How can a small helical protein grip a surface where oily side chains lie among charges of both signs? The site on the bifunctional protein PyrR poses this problem, since covering its hydrophobic residues brings a binder close to lysines, arginines and acids that need water or a polar partner.

The target sequence is MKEIMNSEQLSKTLKRMTHEIIERNQNLNDIVFVGILRKGFPLALMLKENLKRFADIDAPIYPLDIKAYRDDLKDKKEPVKQGIVVQDKIVILVDDVLYTGRSVRAAMDALSDHGRPKQVQLAIVIDRGHRELPIRADYVGKNIPTSRDEKVVIDMNLMSVFIEEANN

The starting binder, a 77-residue minibinder, is MSKKEKKLKKYLKKFMKLMKKYREKIKKNGPNSEELDDIRSQLIEMMIKLTKFLDSEETEFLVELYNKLMKENKEKQ

Backbone model:
């Protein structure tokens, strides 16, 4: 297991991404953070707090469970409406790692059940490559090309980023 | 009780205490005080710590509590 970012580097990366969010959006009061469970949500909380610190905007935040929108017939349940308010908002959709793009597609399907946002922007801490869908993040923490045998892991206890090799 | 369960219980207790304190300070000082902003920041910190222990439904419930409290503050402005 090889460390790519320690907690200080991750914090600085999230701060830079927050500055980019501020720069690219004229109406910060329309921003809502939506964090893809499980690891996208605590990262979204950090971006929200940075936005408050840097721009004095206390943006709403919601976790998003995407399991019902994956093709999983054994656990097929009707999604329970969660009171997620996205209608006419600028949604910052947050996840830890962009790999094939399929989790992001599922998240977009889930969002459509809660209303029609004005815009959806994607914030990804690590883009590891190997996209199988035409999905690209608007905000990228770091581009770290990996082989398919490697796995990028954000350790939520250490708040650091590792590459894990599959053959050990 | 495991170390993991002890930490979960500690963080949940602190989160609920902060929620109560936030609501009380709205009554005393009105919305938008520096102290309210500090308590809100601590609530966010506790939510980040709690995500390590909670499943999806528990996380959704925790956020619902937080969002209701923030809405109460805005309605009193």
């Amino acid at each position: 297991m090889k460390e790519i970012m320690n907690s200080e580097q991750l914090s600085k990366t999230l701060k830079r991404m927050t500055h980019e969010i501020i720069e690219r959006n004229q109406n910060l009061n329309d921003i809502v953070f939506v964090g893809i469970l499980r690891k996208g949500f605590p990262l979204a909380l950090m971006l929200k707090e940075n936005l408050k610190r840097f721009a004095d905007i206390d943006a709403p935040i919601y976790p998003l469970d995407i399991k019902a929108y994956r093709d999983d017939l054994k656990d097929k349940k009707e999604p329970v409406k969660q009171g997620i308010v996205v209608q006419d908002k600028i949604v910052i959709l947050v996840d830890d790692v962009l790999y094939t793009g399929r989790s992001v597609r599922a998240a977009m399907d889930a969002l459509s059940d809660h209303g029609r946002p004005k815009q959806v922007q994607l914030a990804i801490v690590i883009d590891r490559g190997h996209r199988e869908l035409p999905i690209r993040a608007d905000y990228v923490g770091k581009n770290i090309p990996t082989s398919r045998d490697e796995k990028v892991v954000i350790d939520m206890n250490l708040m650091s980023v590792f590459i894990e090799e599959a053959n050990n | 009780m495991s170390k993991k369960e002890k930490k979960l219980k500690k963080y949940l207790k602190k989160f609920m205490k902060l929620m109560k304190k936030y609501r009380e300070k709205i009554k005393k000082n009105g919305p938008n005080s520096e102290e309210l902003d500090d308590i809100r920041s601590q609530l966010i910190e506790m939510m980040i710590k709690l995500t390590k222990f909670l499943d999806s439904e528990e996380t959704e419930f925790l956020v619902e509590l937080y969002n209701k409290l923030m809405k109460e503050n805005k309605e009193k402005q």

Every structure here is a model, and every outcome is a prediction drawn from the modelled interface rather than a measurement. Each mutant is compared with the parent sequence, meaning the best binder so far.

## Positions 44, 47, 59 and 60

The binder's Ile44 and Met47 rest on target Leu45, its Thr59 on target Leu37, Phe41 and Pro63, and its Glu60 on target Pro63 and Gln82. What do I44E, M47L, T59V and E60H do together?

The modelled interface deteriorates. New Glu44 pairs with target Lys48 but sits near the target's acidic Glu49 and Asp58, while Leu47 only grazes target Leu45. Repulsion and looser packing may outweigh the hydrogen bonds His60 gains.

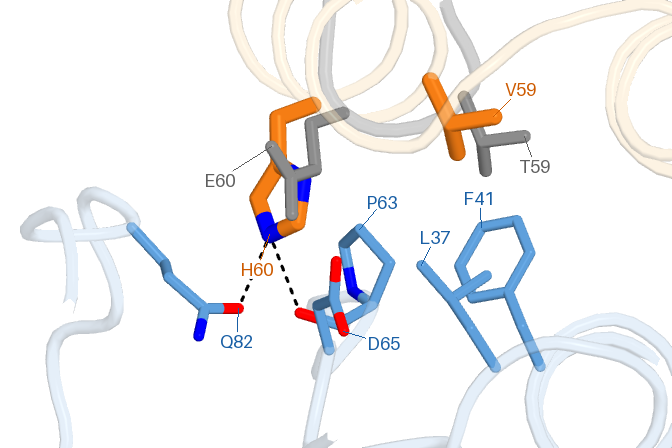
E60H and T59V near target Phe41, Pro63 and Gln82, with old side chains gray, new ones orange and target residues blue. In every panel, a dashed line is a polar contact in that particular model; only those that persist from model to model count as bonds in the text.

## Positions 51 and 63

Binder Thr51 and Val63 flank target Phe41, also touching target Pro42 and Pro63 respectively. How does T51S with V63L fare?

It is predicted to bind far worse. Ser51, a methyl group shorter, loses target Phe41, and Leu63 trades target Pro63 for Ile61. Either change could spoil the fit around the ring.

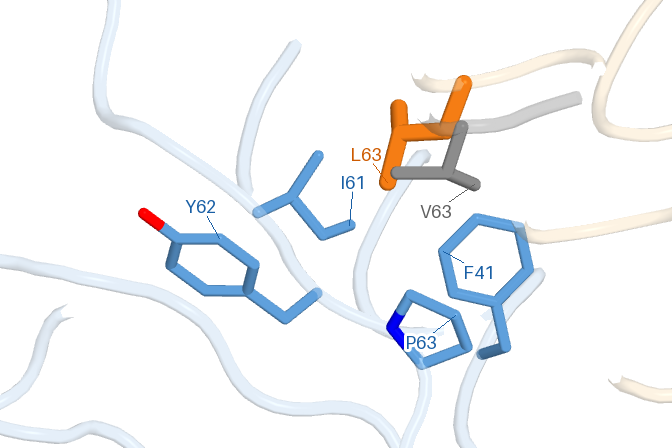
V63L beside target Phe41, Ile61 and Pro63.

## Positions 37 and 52

Binder Asp37 forms a salt bridge with target Lys52, and the binder's own Lys52 leans on target Asn157. What follows from D37Y and K52H?

Binding is predicted to weaken sharply. Tyr37 scarcely reaches target Arg53, and His52 only brushes target Asn157. The lost charge pair is a plausible cause.

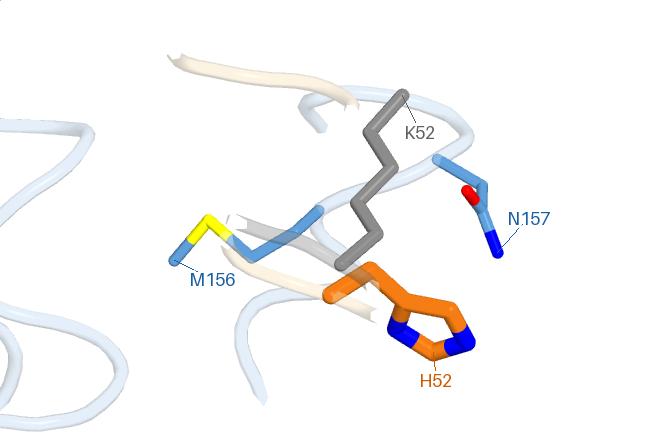
K52H near target Met156 and Asn157.

## Aromatics on helix 2

Binder Met47 and Ile48 cover target Leu45, while binder Lys52 and Glu60 meet target Asn157 and Pro63 respectively. What about M47Y, I48F, K52F and E60T?

By the model, this mutant is far less likely to bind. No reliable pose emerges, so crowding by the three rings is only a guess.

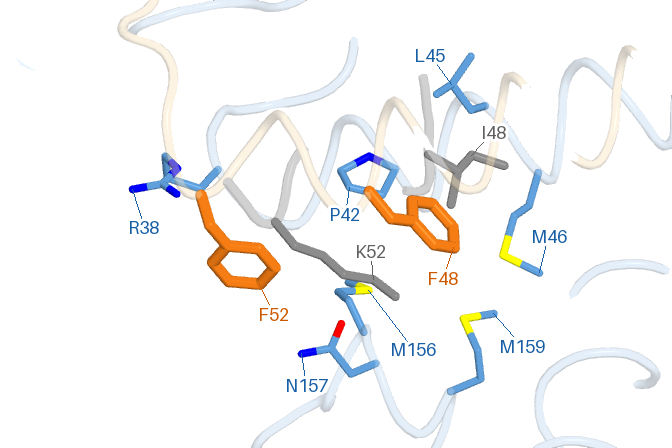
I48F and K52F near target Pro42, Leu45, Met46 and Asn157.

## Positions 55 and 56

Binder Asp55 has no steady partner, and binder Ser56 lies against target Asp65. What happens when D55E and S56Q lengthen both?

The mutant is predicted to bind worse. Glu55 still has no partner, while Gln56 adds a hydrogen bond to target Asp65 and touches target Leu37. These contacts do not explain the decline.

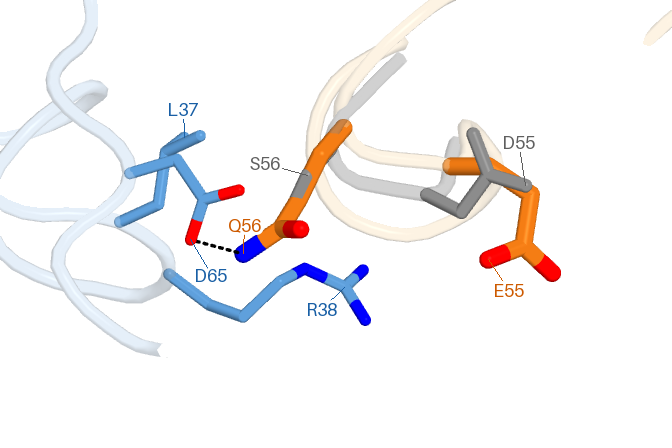
S56Q and D55E near target Leu37, Arg38 and Asp65.

## Positions 48, 52, 60 and 66

The binder's Ile48 touches target Leu45 and Met46, its Lys52 target Asn157, its Glu60 target Gln82, and its Tyr66 target Lys48. How do I48W, K52Q, E60R and Y66I change things?

The modelled interface deteriorates severely, leaving no trustworthy pose. Both mutants with a ring at 48 fare this way, hinting at limited room, though each carries other mutations.

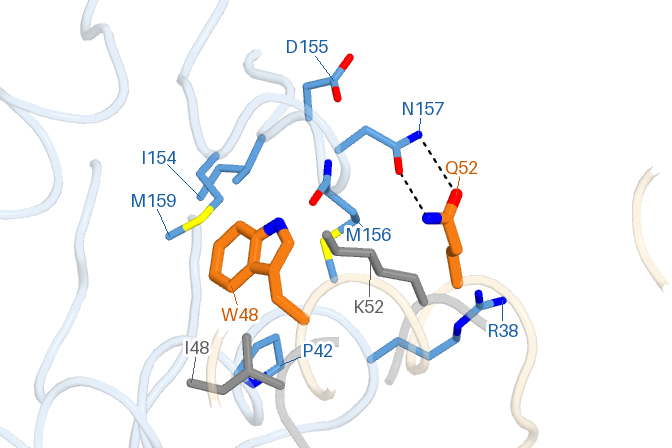
I48W and K52Q near target Pro42, Met156 and Asn157.

## Positions 40 and 41

Binder Arg40 and Ser41 hold target Glu49 through a salt bridge and a hydrogen bond. What is the effect of R40Y with S41R?

The pair is predicted to weaken binding greatly, and the model settles on no clear pose. Arginine at 41 might replace the lost charge, but may be repelled by target Lys52 and Arg53.

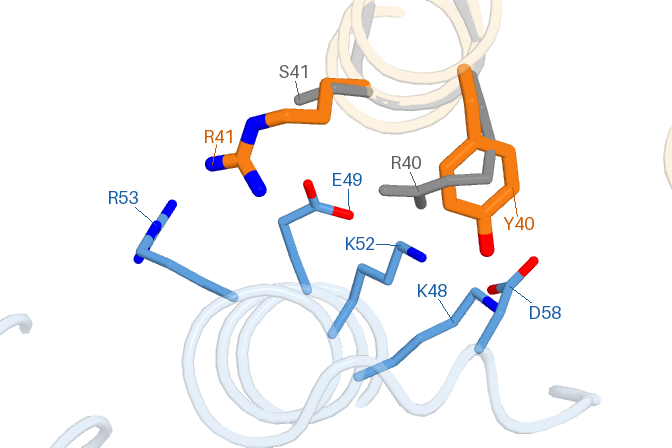
R40Y and S41R laid onto the parent's pose, near target Glu49, Lys52 and Arg53.

## Two tyrosines

Binder Arg40 pairs with target Glu49, and binder Glu60 sits near the like-charged target Asp65. Where do R40Y and E60Y lead?

Predicted binding is much worse. Tyr40 hydrogen-bonds to target Lys48 and Asp58, and Tyr60 to the backbone of target Asp65. These gains apparently cannot offset the missing salt bridge, though neither tyrosine is tested alone.

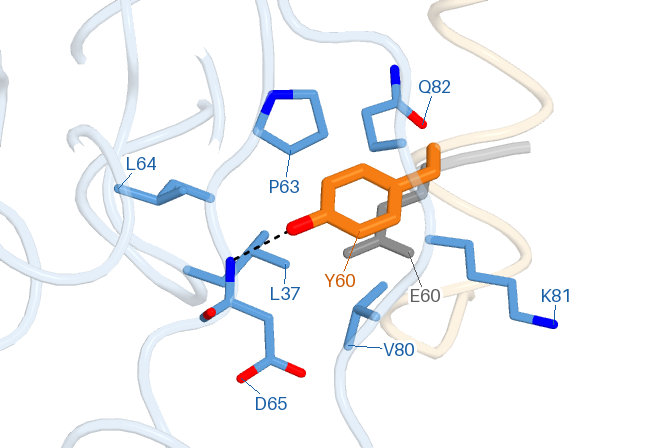
E60Y among target Pro63, Asp65, Val80 and Gln82.

## Positions 52, 59, 60 and 64

Binder Lys52 touches target Asn157, binder Thr59 meets the target's Phe41 patch, binder Glu60 lies near target Asp65, and binder Glu64 has no steady contact. What comes of K52D, T59L, E60A and E64D?

The modelled interface improves, and this mutant becomes the parent sequence. Leu59 packs against target Phe41 and Pro63, Ala60 keeps target Gln82, and neither aspartate finds a partner. Better hydrophobic cover and less repulsion may both help, but no mutation is isolated.

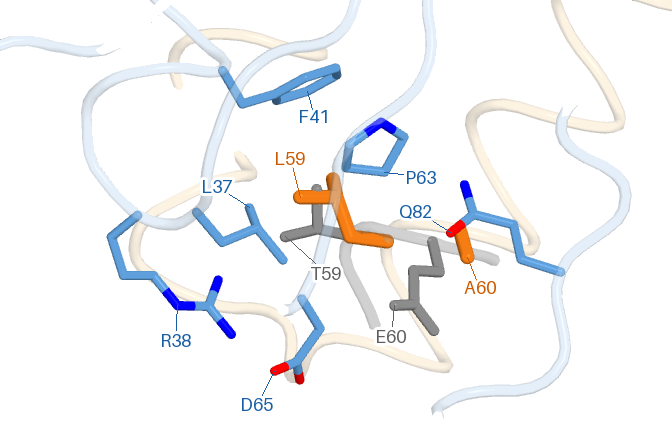
T59L and E60A near target Phe41, Pro63, Asp65 and Gln82.

## Positions 40 and 74

Binder Arg40 bridges to target Glu49, and binder Lys74 hydrogen-bonds to the backbone of target Asp58. How does R40K with K74F compare?

It is less likely to bind, by the model. Lys40 switches to target Asp58, and Phe74 makes no lasting contact. Positive charge alone may not reproduce arginine's reach, although the lost bond at 74 could also matter.

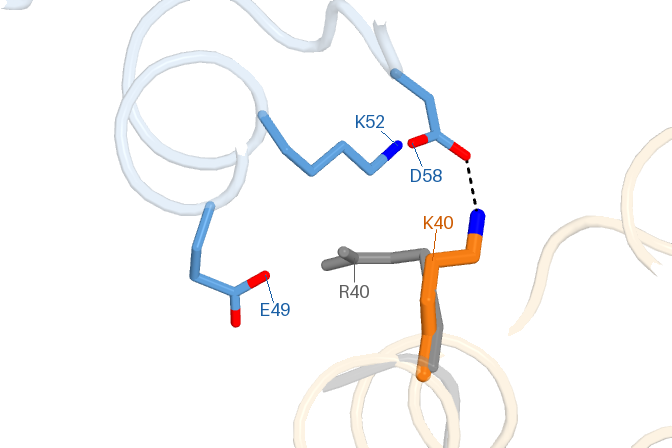
R40K near target Glu49, Lys52 and Asp58.

## Positions 63 and 67

Binder Val63 contacts target Phe41, Ile61 and Pro63, and binder Asn67 bonds to the backbone of target Ile61. What do V63A and N67D bring?

Predicted binding is about unchanged, so the parent sequence stays. Ala63 retains only target Phe41, while Asp67 keeps the backbone bond and pairs with target Lys48. Gains and losses may cancel.

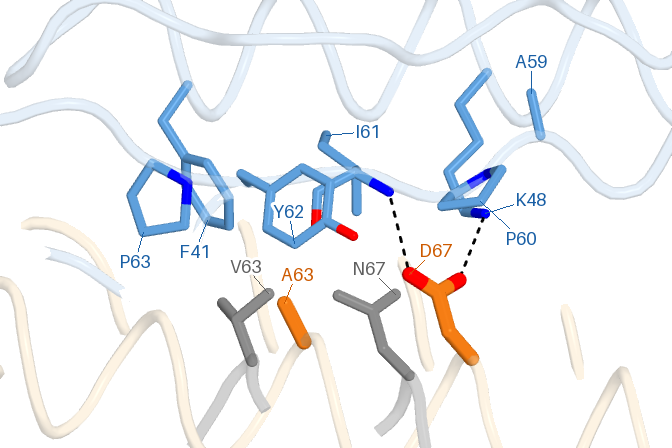
N67D and V63A near target Phe41, Lys48, Ile61 and Pro63.

## Positions 41 and 59

Binder Ser41 hydrogen-bonds to target Glu49, and binder Leu59 rests on target Phe41 and Pro63. What happens with S41K and L59Y?

The modelled interface deteriorates badly. Lys41 finds no partner, Tyr59 moves onto target Leu37, Phe41 and Pro42, and the pose shifts. Either larger side chain may be displacing the binder.

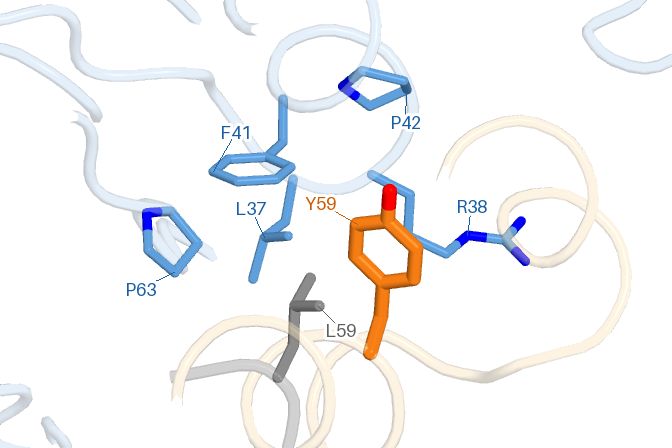
L59Y among target Leu37, Phe41, Pro42 and Pro63.

## Positions 37, 55, 59 and 60

In the parent sequence, Asp37 and Asp55 only skim target Lys52 and Arg38 respectively, Leu59 covers target Phe41, and Ala60 meets target Gln82. What results from D37K, D55E, L59R and A60V?

The mutant is predicted to bind far worse, with no dependable pose. Possibly Lys37 faces a like charge and Arg59 brings charge into an oily patch.

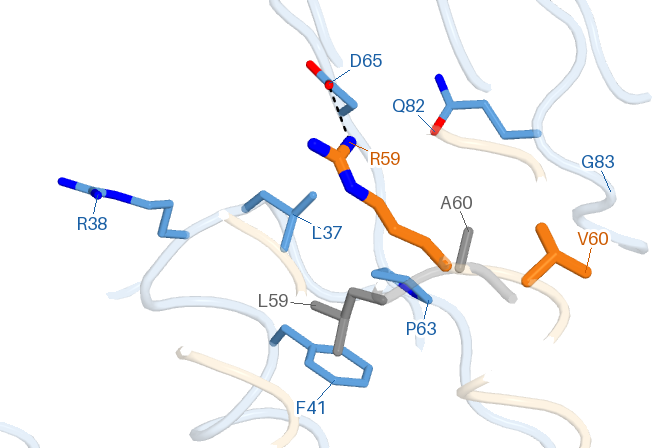
L59R and A60V near target Leu37, Phe41, Pro63 and Gln82.

## Positions 54 and 66

The binder's loop residue Leu54 makes a backbone hydrogen bond with target Arg38, and its Tyr66 lies against target Lys48. How do L54G and Y66N fare?

They are predicted to weaken binding substantially. Gly54 hardly touches target Arg38, and Asn66 loses contact. Glycine may loosen the loop, while asparagine probably lacks tyrosine's reach.

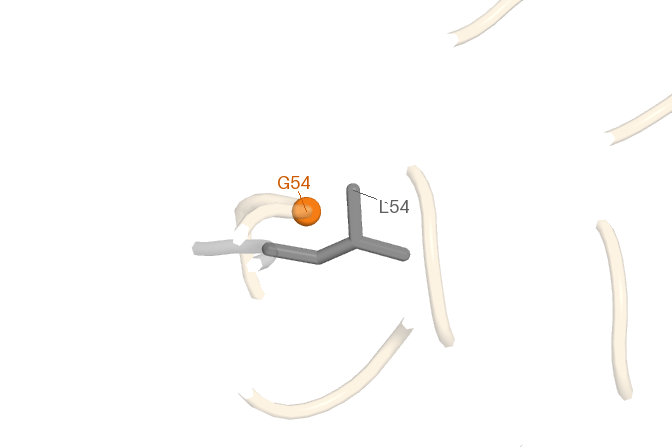
L54G, with no target residue close enough to be drawn.

## Positions 33 and 63

Binder Ser33 has no steady partner, while binder Val63 touches target Phe41, Ile61 and Pro63. What do S33K and V63A achieve?

This mutant is predicted to bind better and becomes the parent sequence. Lys33 forms a salt bridge with target Asp56, binder Asp37 regains target Lys52, and binder Tyr66 hydrogen-bonds to target Lys48 and Asp58. Ala63 makes only faint contact, so the polar gains are the likelier cause, though neither mutation is tested alone.

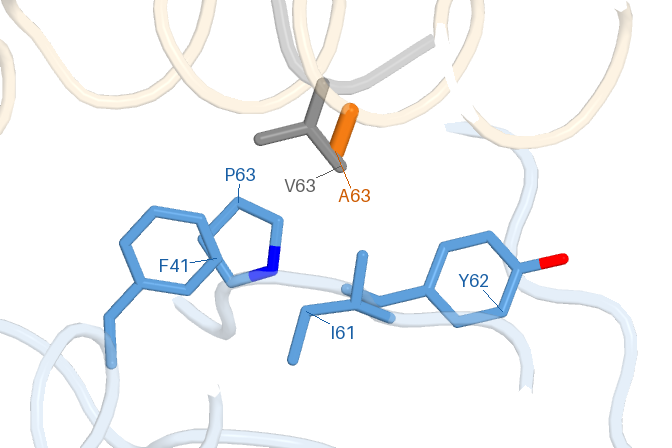
V63A beside target Phe41, Ile61 and Pro63.

## What the target asks of a binder

The best design carries S33K, K52D, T59L, E60A, V63A and E64D, and is predicted, with a confidently modelled interface, to bind far better than the start.

Its sequence is MSKKEKKLKKYLKKFMKLMKKYREKIKKNGPNKEELDDIRSQLIEMMIKLTDFLDSEELAFLADLYNKLMKENKEKQ

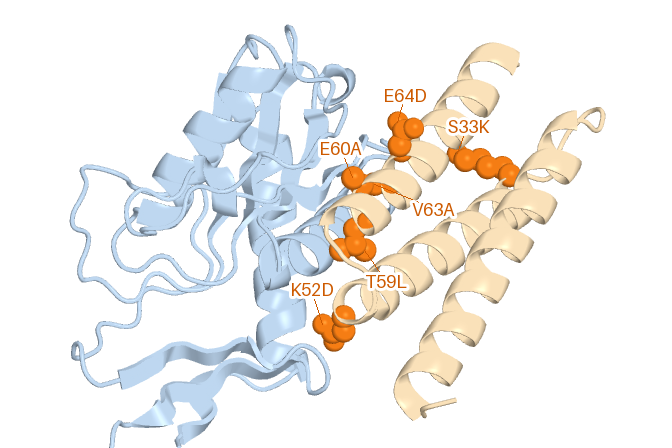
The final complex, with the target pale blue, the binder pale orange and side chains that differ from the start as orange spheres.

The predictions favor moderately sized side chains over the target's hydrophobic patch: binder Ile44, Met47 and Ile48 on target Leu45, binder Thr51 on target Phe41 and Pro42, and binder Leu59 on target Pro63. Alanine suffices at binder positions 60 and 63.

Around that core they favor matched polar partners, with binder Lys33, Asp37 and Arg40 facing target Asp56, Lys52 and Glu49 respectively, and a small hydrogen-bonding serine at binder position 41. Binder Leu54 and Asn67 supply hydrogen bonds involving backbone, and binder Tyr66 reaches target Lys48 and Asp58.

They disfavor mutants with rings at binder positions 40, 48 or 59, long basic residues at 41, charge at 44 or 59, or glycine at 54. Because the mutations always come in groups, these preferences remain inferences.